# Substitutions in a minibinder against an SRPBCC domain protein

A loop tryptophan, two positions along from an arginine, was the most distinctive residue of the site examined here. The target was an SRPBCC domain-containing protein from Hypocreales, and the binder was a 67-residue minibinder. All structures, and every gain, loss or neutral effect described, were computational estimates, not measurements.

Target sequence: MGKPITVSAQVEIRAPPAEVRSVFLDFARYKDWQQGWDIQSIDAGNRQPSELKSGDRLKVSMHGMVFRPNVAENSTDRFTWEGSLYGILVGKHQFHFSPSQENPGGTTFIQTEDFTGLLTVLYRPWSKKEQPMENWDEFNAALKEEAEKLPSRA

Starting binder sequence: MKYEFRSEEARRAFERLMALLIRLHREARRTGGDPDVLGDIGFAQYALYFLIDPETVDEIIEEAERA

Each mutant was made from, and compared with, the baseline, meaning the best design up to that point. The starting design had no confident placement on the target, so none of its contacts could be assigned.

## Histidine in place of Phe43

Histidine was put in place of Phe43 in the binder's second helix, where contacts were undefined. The modelled interaction got weaker, and the substitution was dropped. The mutant also lacked a reliable placement, but a smaller, more polar ring may have removed useful hydrophobic surface.

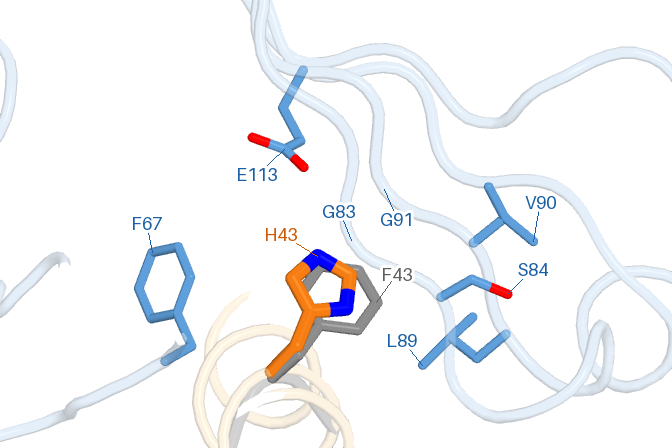
Histidine (orange) in place of Phe43 (gray), with target residues in blue, including Phe67, Leu89 and Val90. Here and below, any dashes link polar atoms that lie close in one sampled model; some don't hold up in repeat predictions, and the text doesn't count them.

## Glutamine in place of Lys2

Glutamine in place of Lys2 removed a positive charge from the binder's N-terminal loop, at a residue with no known partner. The score was essentially unchanged, and lysine stayed. Gln2 only grazed the target's Trp126 and Gln131, probably too lightly to matter.

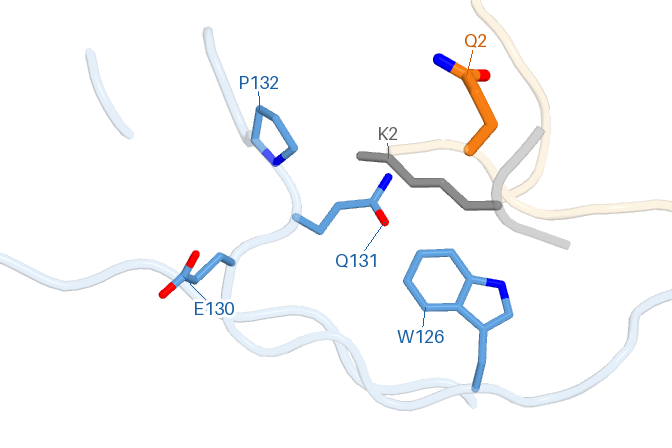
Glutamine in place of Lys2, with target Trp126, Glu130, Gln131 and Pro132.

## Serine in place of Gly42 and leucine in place of Gln45

This mutant carried serine in place of Gly42 and leucine in place of Gln45, both second-helix positions without assigned contacts. No clear gain or loss was predicted, and neither was kept. The added hydroxyl and hydrophobic side chain left the binding mode unresolved.

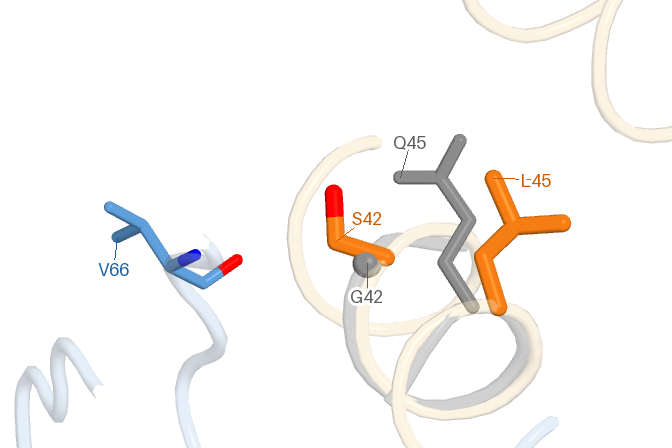
Serine in place of Gly42 and leucine in place of Gln45, with target Val66.

## Histidine in place of Leu21

In the binder's first helix, histidine was introduced in place of Leu21, whose partners were unknown. The mutant was about level with the baseline and was set aside. Its placement remained uncertain, so the result said little about tolerance for a polar ring there.

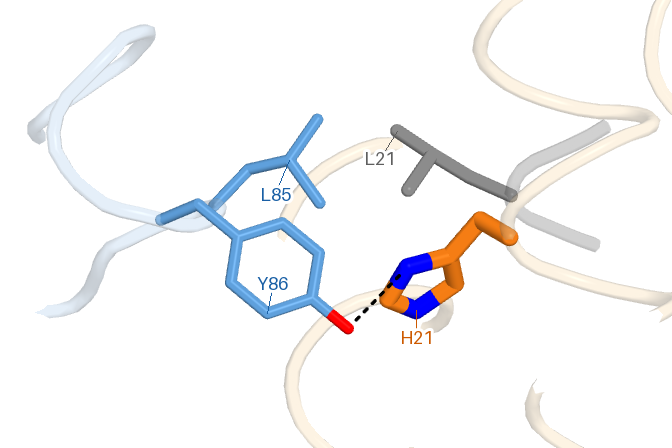
Histidine in place of Leu21, with target Leu85 and Tyr86 and the old binder overlaid on the new pose.

## Methionine in place of Asp40

Methionine in place of Asp40 exchanged a second-helix carboxylate, with no established contacts, for a flexible nonpolar chain. The modelled interaction held roughly steady, and aspartate remained. No dependable complex emerged in which to compare the two.

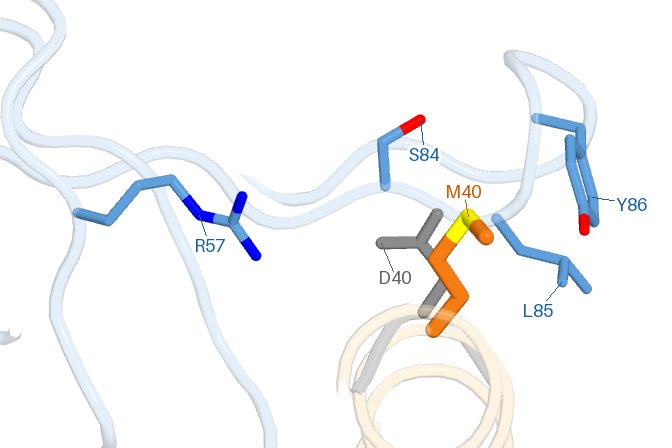
Methionine in place of Asp40, with target Arg57, Ser84, Leu85 and Tyr86.

## Tryptophan in place of Asp36 and serine in place of Phe43

The second helix received tryptophan in place of Asp36 and serine in place of Phe43, neither of which had defined partners. The pair gave a predicted loss and was discarded. The binder still had no reliable position. Removing the phenyl ring may have hurt, as with histidine, although the tryptophan could have contributed.

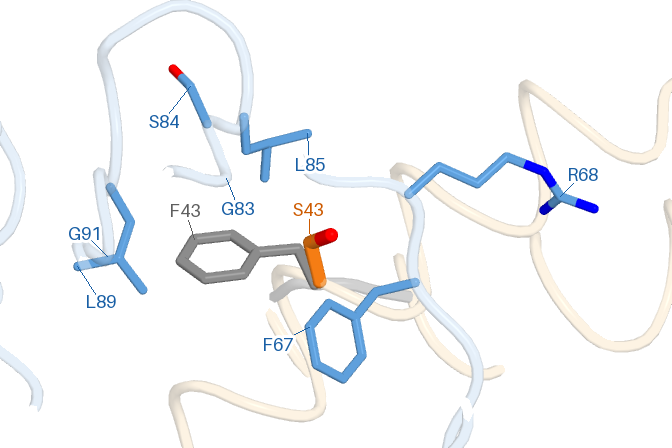
Serine in place of Phe43, with target residues including Phe67, Leu85 and Leu89.

## Tryptophan in place of Tyr3

Tryptophan in place of Tyr3 enlarged an aromatic residue of the binder's N-terminal loop, whose contacts were unresolved. The effect on the score was neutral, so tyrosine was retained. The larger ring system did not settle the binder on the target.

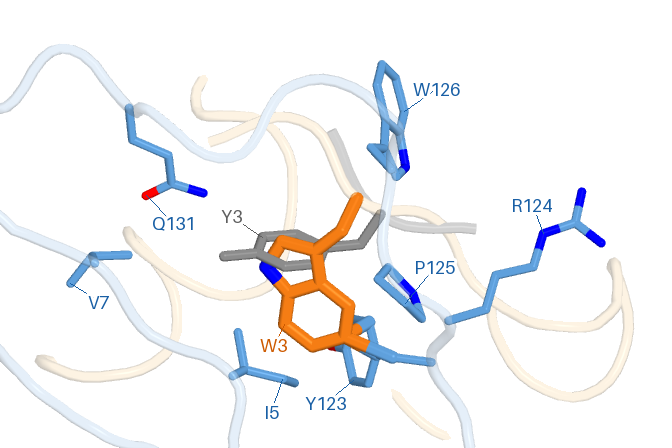
Tryptophan in place of Tyr3, with target residues including Tyr123, Arg124 and Trp126.

## Asparagine in place of Phe43

Asparagine was placed in the second helix in place of Phe43, which still had no assigned contacts. This mutant was inferior by the score and was not kept. No trustworthy pose resulted, but the repeated cost of polar side chains suggested that the position needed hydrophobic bulk.

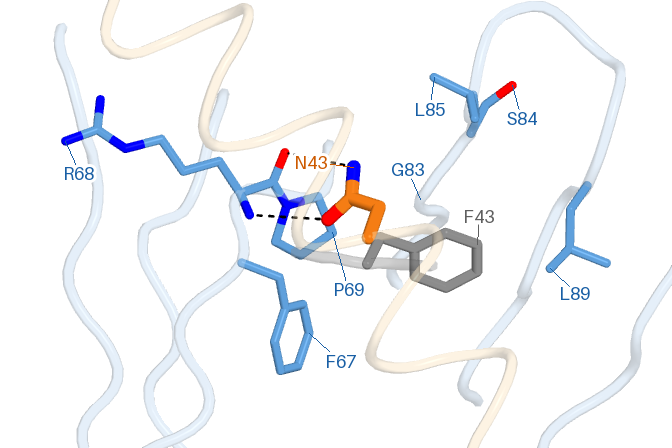
Asparagine in place of Phe43, with target residues including Phe67, Leu85 and Leu89.

## Glutamate in place of Ala10 and proline in place of Asp53

Glutamate in place of Ala10, in the first helix, was combined with proline in place of Asp53, in the loop after the second. Neither original residue had known partners. The modelled interaction got stronger, and this mutant became the baseline.

The binder now had an interpretable pose, in which Pro53 rested against the target's Trp126 and Glu10 made no consistent target contact. Proline restricts a loop's backbone and packs well against aromatic rings, which may explain the gain, but the two substitutions were not tested separately.

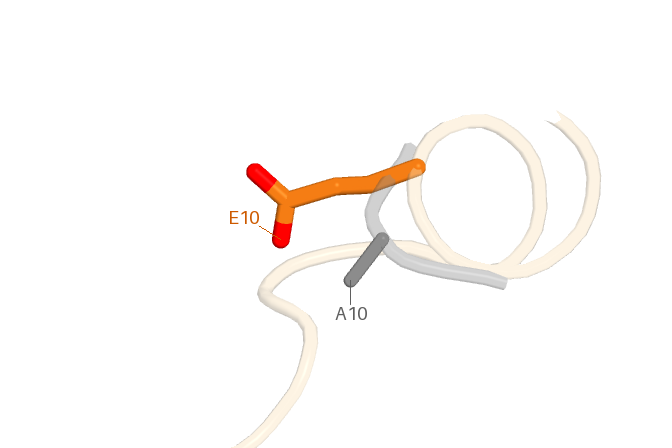
Glutamate in place of Ala10, with the old binder overlaid on the new pose and no target residue near enough to show.

## Valine in place of Asp40 and tyrosine in place of Ala47

The second helix was given valine in place of Asp40 and tyrosine in place of Ala47. Asp40 had lain against the target's Ser84 and Leu85, and Ala47 against its Leu89 and Phe115. A large predicted loss followed, and the baseline stood. The mutant could no longer be placed with confidence. Tyrosine may have been too big for a space that fitted a methyl group, though valine's share was unknown.

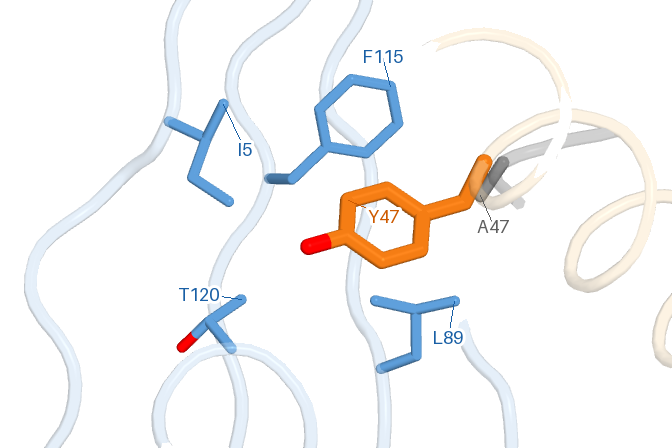
Tyrosine in place of Ala47, with target Ile5, Leu89, Phe115 and Thr120.

## Tryptophan in place of Pro35 and asparagine in place of Phe43

Tryptophan in place of Pro35 accompanied asparagine in place of Phe43, both in the second helix. Pro35 had touched the target's Arg68, while Phe43 had nestled among its Phe67, Gly83, Ser84, Leu89, Val90, Gly91 and Phe115. The mutant was far inferior by the score and was rejected. The defined pose disappeared. A small amide was probably a poor filler for this mostly nonpolar pocket, and the bulky tryptophan may have added to the cost.

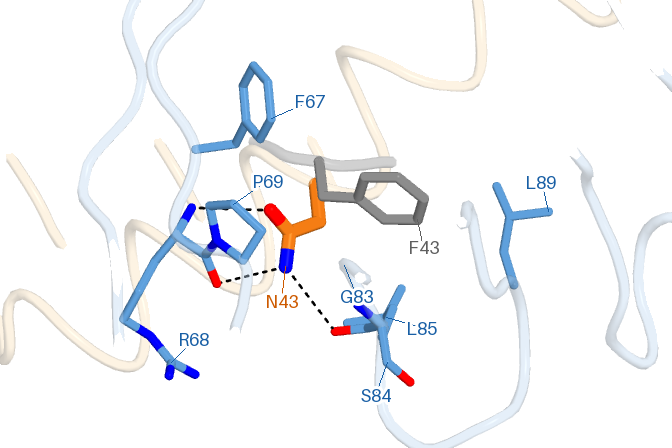
Asparagine in place of Phe43, with target residues including Phe67, Gly83, Ser84 and Leu89.

## Isoleucine in place of Val37

Isoleucine in place of Val37 added one carbon to a second-helix residue that had only brushed the target's Tyr86. The predicted gain was large, and the mutant became the baseline.

Ile37 itself had no consistent target contact. Elsewhere, binder Arg6 gained a hydrogen bond to the backbone of target Val121, while binder Glu9 packed against that valine and hydrogen-bonded to the backbone of target Met1. Binder Phe43 lost contact with target Leu89 and Val90, as did binder Phe50 with target Met133. The effect appeared indirect, perhaps arising from packing within the binder that adjusted how it sat.

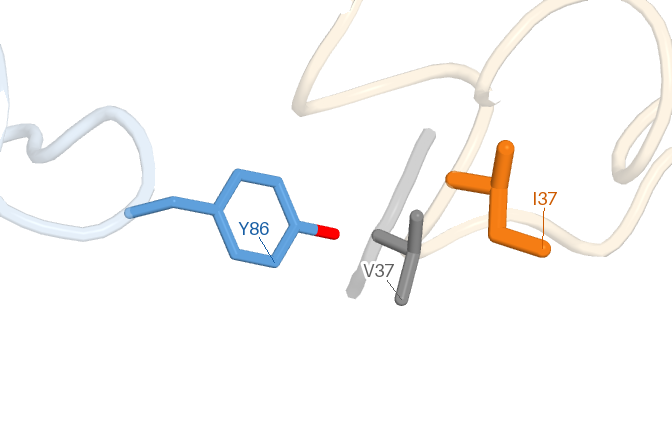
Isoleucine in place of Val37, with target Tyr86.

## Valine in place of Phe43

Valine in place of Phe43 made this second-helix position smaller but kept it hydrophobic. The ring had contacted the target's Phe67, Gly83, Ser84, Leu85 and Gly91. The modelled interaction weakened, and phenylalanine stayed. Val43 reached only target Phe67, and binder Leu51 lost its contact with target Leu89. Hydrophobicity alone was apparently not enough to fill the pocket.

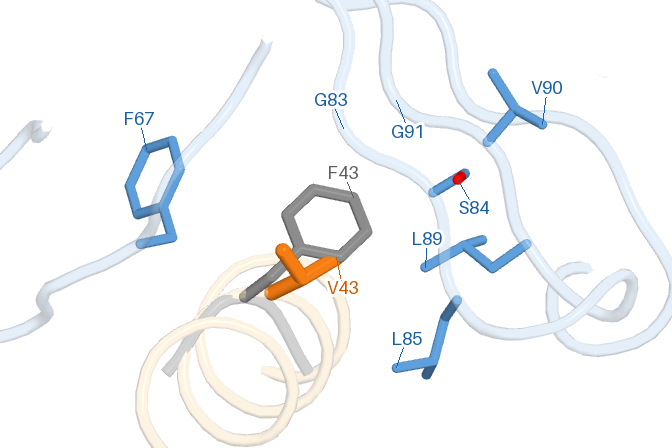
Valine in place of Phe43, with target residues including Phe67, Gly83, Ser84, Leu85 and Gly91.

## Tyrosine in place of Arg6 and phenylalanine in place of Leu17

This mutant had tyrosine in place of Arg6, in the N-terminal loop, and phenylalanine in place of Leu17, in the first helix. Arg6 had hydrogen-bonded to the backbone of target Val121 and Tyr123 and lain against target Arg124, despite their like charges. Leu17 had packed against target Leu119. The result was a large predicted loss, and both substitutions were dropped.

The binder shifted, leaving Tyr6 barely in reach of target Val121 and Phe17 without a steady partner. Binder Tyr3 and Glu4 lost their hydrogen bonds to target Arg124. New packing by binder Phe5 and Phe43 evidently did not compensate, and either substitution could have caused the shift.

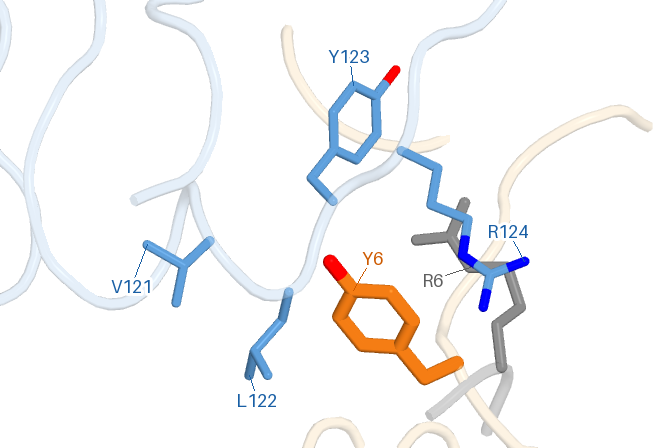
Tyrosine in place of Arg6, with target Val121, Leu122, Tyr123 and Arg124.

## Valine in place of Pro54

Valine was put in place of Pro54, at the start of the binder's third helix, where the proline had lightly touched target Trp126. The mutant scored far below the baseline and was discarded. Val54 had no stable target contact. Binder Pro53 left target Trp126 for Arg124, and binder Gln45 lost contact with target Met65. Proline suits the first turn of a helix and may have held its neighbor against the tryptophan.

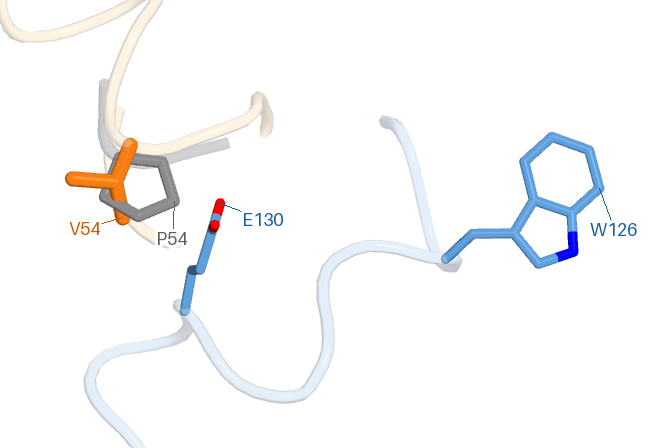
Valine in place of Pro54, with target Trp126 and Glu130.

## Arginine in place of Ala13 and leucine in place of Phe14

The first helix received arginine in place of Ala13 and leucine in place of Phe14. Ala13 had packed against the target's Leu122, which Phe14 had only skimmed. The modelled interaction got much weaker, and the baseline was unchanged. No reliable pose survived. A long, charged side chain probably fitted poorly against the leucine, although losing the phenyl ring could also have disturbed the binder's own packing.

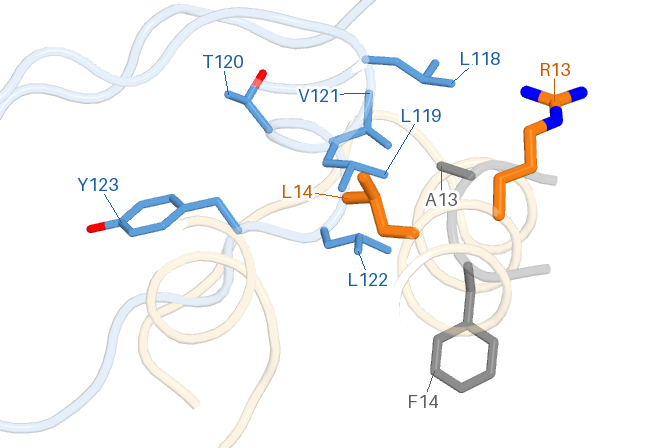
Arginine in place of Ala13 and leucine in place of Phe14, overlaid on the earlier pose, with target residues Leu118 to Tyr123.

## Tyrosine in place of Phe5 and alanine in place of Ile52

Two binder loops were altered, with tyrosine in place of Phe5 and alanine in place of Ile52. Phe5 had made marginal contact with target Arg124, and Ile52 had packed against target Leu122. By the score, the mutant was markedly inferior, and it was not retained.

Tyr5 had no consistent partner, and Ala52 merely grazed target Tyr123 and Trp126. Binder Phe14 and Phe43 gained packing, but hydrogen bonds from binder Tyr3 and Glu4 to target Arg124, and from binder Arg6 to target Val121, were lost. Shortening Ile52 may have loosened this region, though its effect was not isolated.

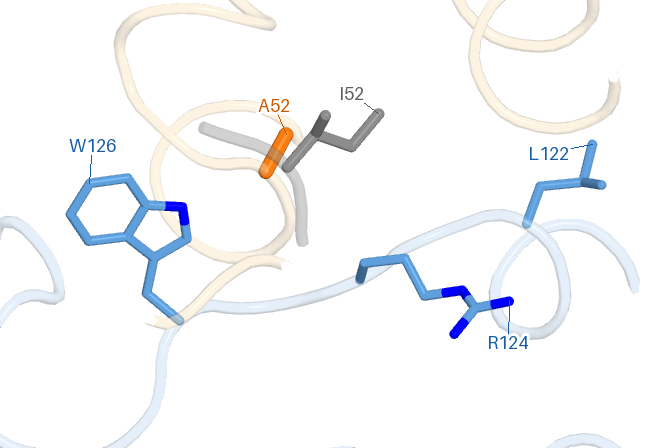
Alanine in place of Ile52, with target Leu122, Arg124 and Trp126.

## Isoleucine in place of Asp36 and Gly39

Isoleucine was introduced in place of both Asp36 and Gly39 in the second helix. Asp36 had formed salt bridges with the target's Arg57 and Arg68, and Gly39 had sat just within reach of its Val66, Phe67 and Arg68. The pair produced a large predicted loss and was dropped.

Ile36 found no steady partner, while Ile39 packed against target Tyr86. Binder Tyr3, Phe5 and Asp40 gained contacts, but binder Arg6 and Glu9 lost hydrogen bonds to the backbone of target Tyr123 and Met1, respectively. The missing salt bridges and the bulk added at position 39 were both plausible causes.

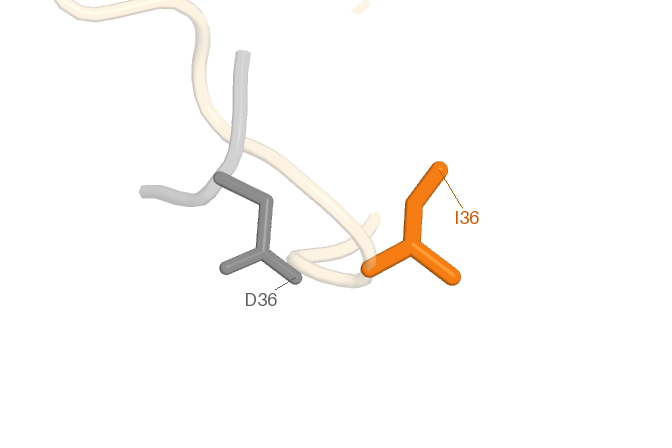
Isoleucine in place of Asp36, with the old binder overlaid on the new pose and no target residue near enough to show.

## Methionine in place of Leu17

Methionine in place of Leu17 put an unbranched side chain where the first helix had packed against target Leu119. The modelled interaction became far weaker, and leucine was kept.

Met17 hardly touched target Leu119. Binder Tyr3, Arg6 and Glu9 lost hydrogen bonds to target Arg124, Tyr123 and Met1, respectively, although binder Phe43 regained target Leu89 and Val90. Since phenylalanine had also failed to hold the contact, leucine's branched shape probably helped seat this helix.

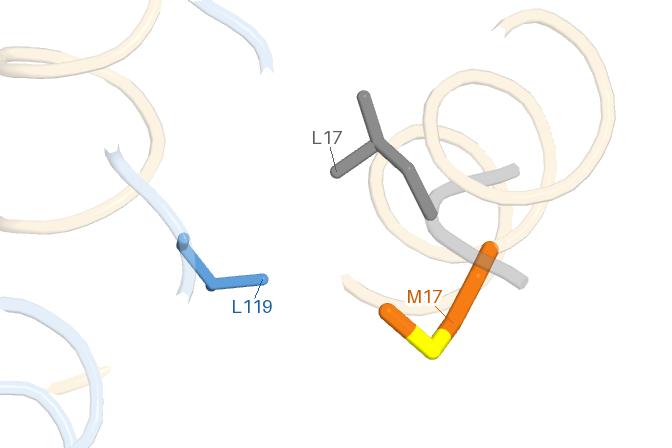
Methionine in place of Leu17, with target Leu119 and the old binder overlaid on the new pose.

## The final design

The best design carried glutamate in place of Ala10, isoleucine in place of Val37 and proline in place of Asp53. It was far superior to the start by the score, with a confidently predicted interface in which binder Glu10 formed a salt bridge with target Arg124.

Final binder sequence: MKYEFRSEEERRAFERLMALLIRLHREARRTGGDPDILGDIGFAQYALYFLIPPETVDEIIEEAERA

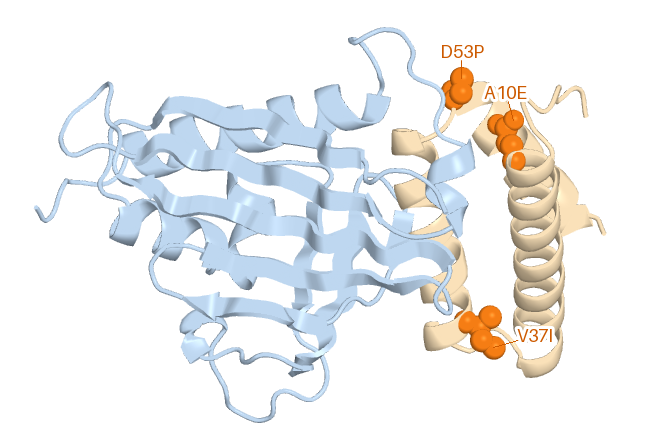
The whole final complex, with the target in pale blue, the binder in pale orange and the side chains that differ from the start as orange spheres.

## What the predictions favored against this target

The predictions favored a large aromatic side chain at binder position 43, in the pocket around target Phe67, Gly83, Leu85 and Gly91. Every smaller or more polar replacement tried there came with a predicted loss. On the same helix, binder Tyr46 hydrogen-bonded to target His93 and Glu113, while binder Phe50 and Leu51 covered nonpolar surface including target Ile5, Val7 and Trp136. These three were not varied.

Around target Leu119 and Leu122, the models preferred leucine at binder position 17 and, on less direct evidence, alanine at 13 and isoleucine at 52. Proline at 53 met target Trp126, apparently supported by proline at 54, and isoleucine at 37 seemed to help indirectly. Polar contacts framed this packing: binder Asp36 paired with target Arg57 and Arg68, and binder Tyr3, Glu4, Arg6, Glu9 and Glu10 engaged target Arg124 and nearby backbone.

The predictions argued against shrinking Phe43 or replacing Leu17 or Pro54. Double mutants also cautioned against bulk at binder positions 13, 39 and 47 and against removing the charge at 36. Extra hydrophobic contacts did not make up for the predicted loss in mutants that gave up hydrogen bonds to the target's Val121 to Arg124 segment.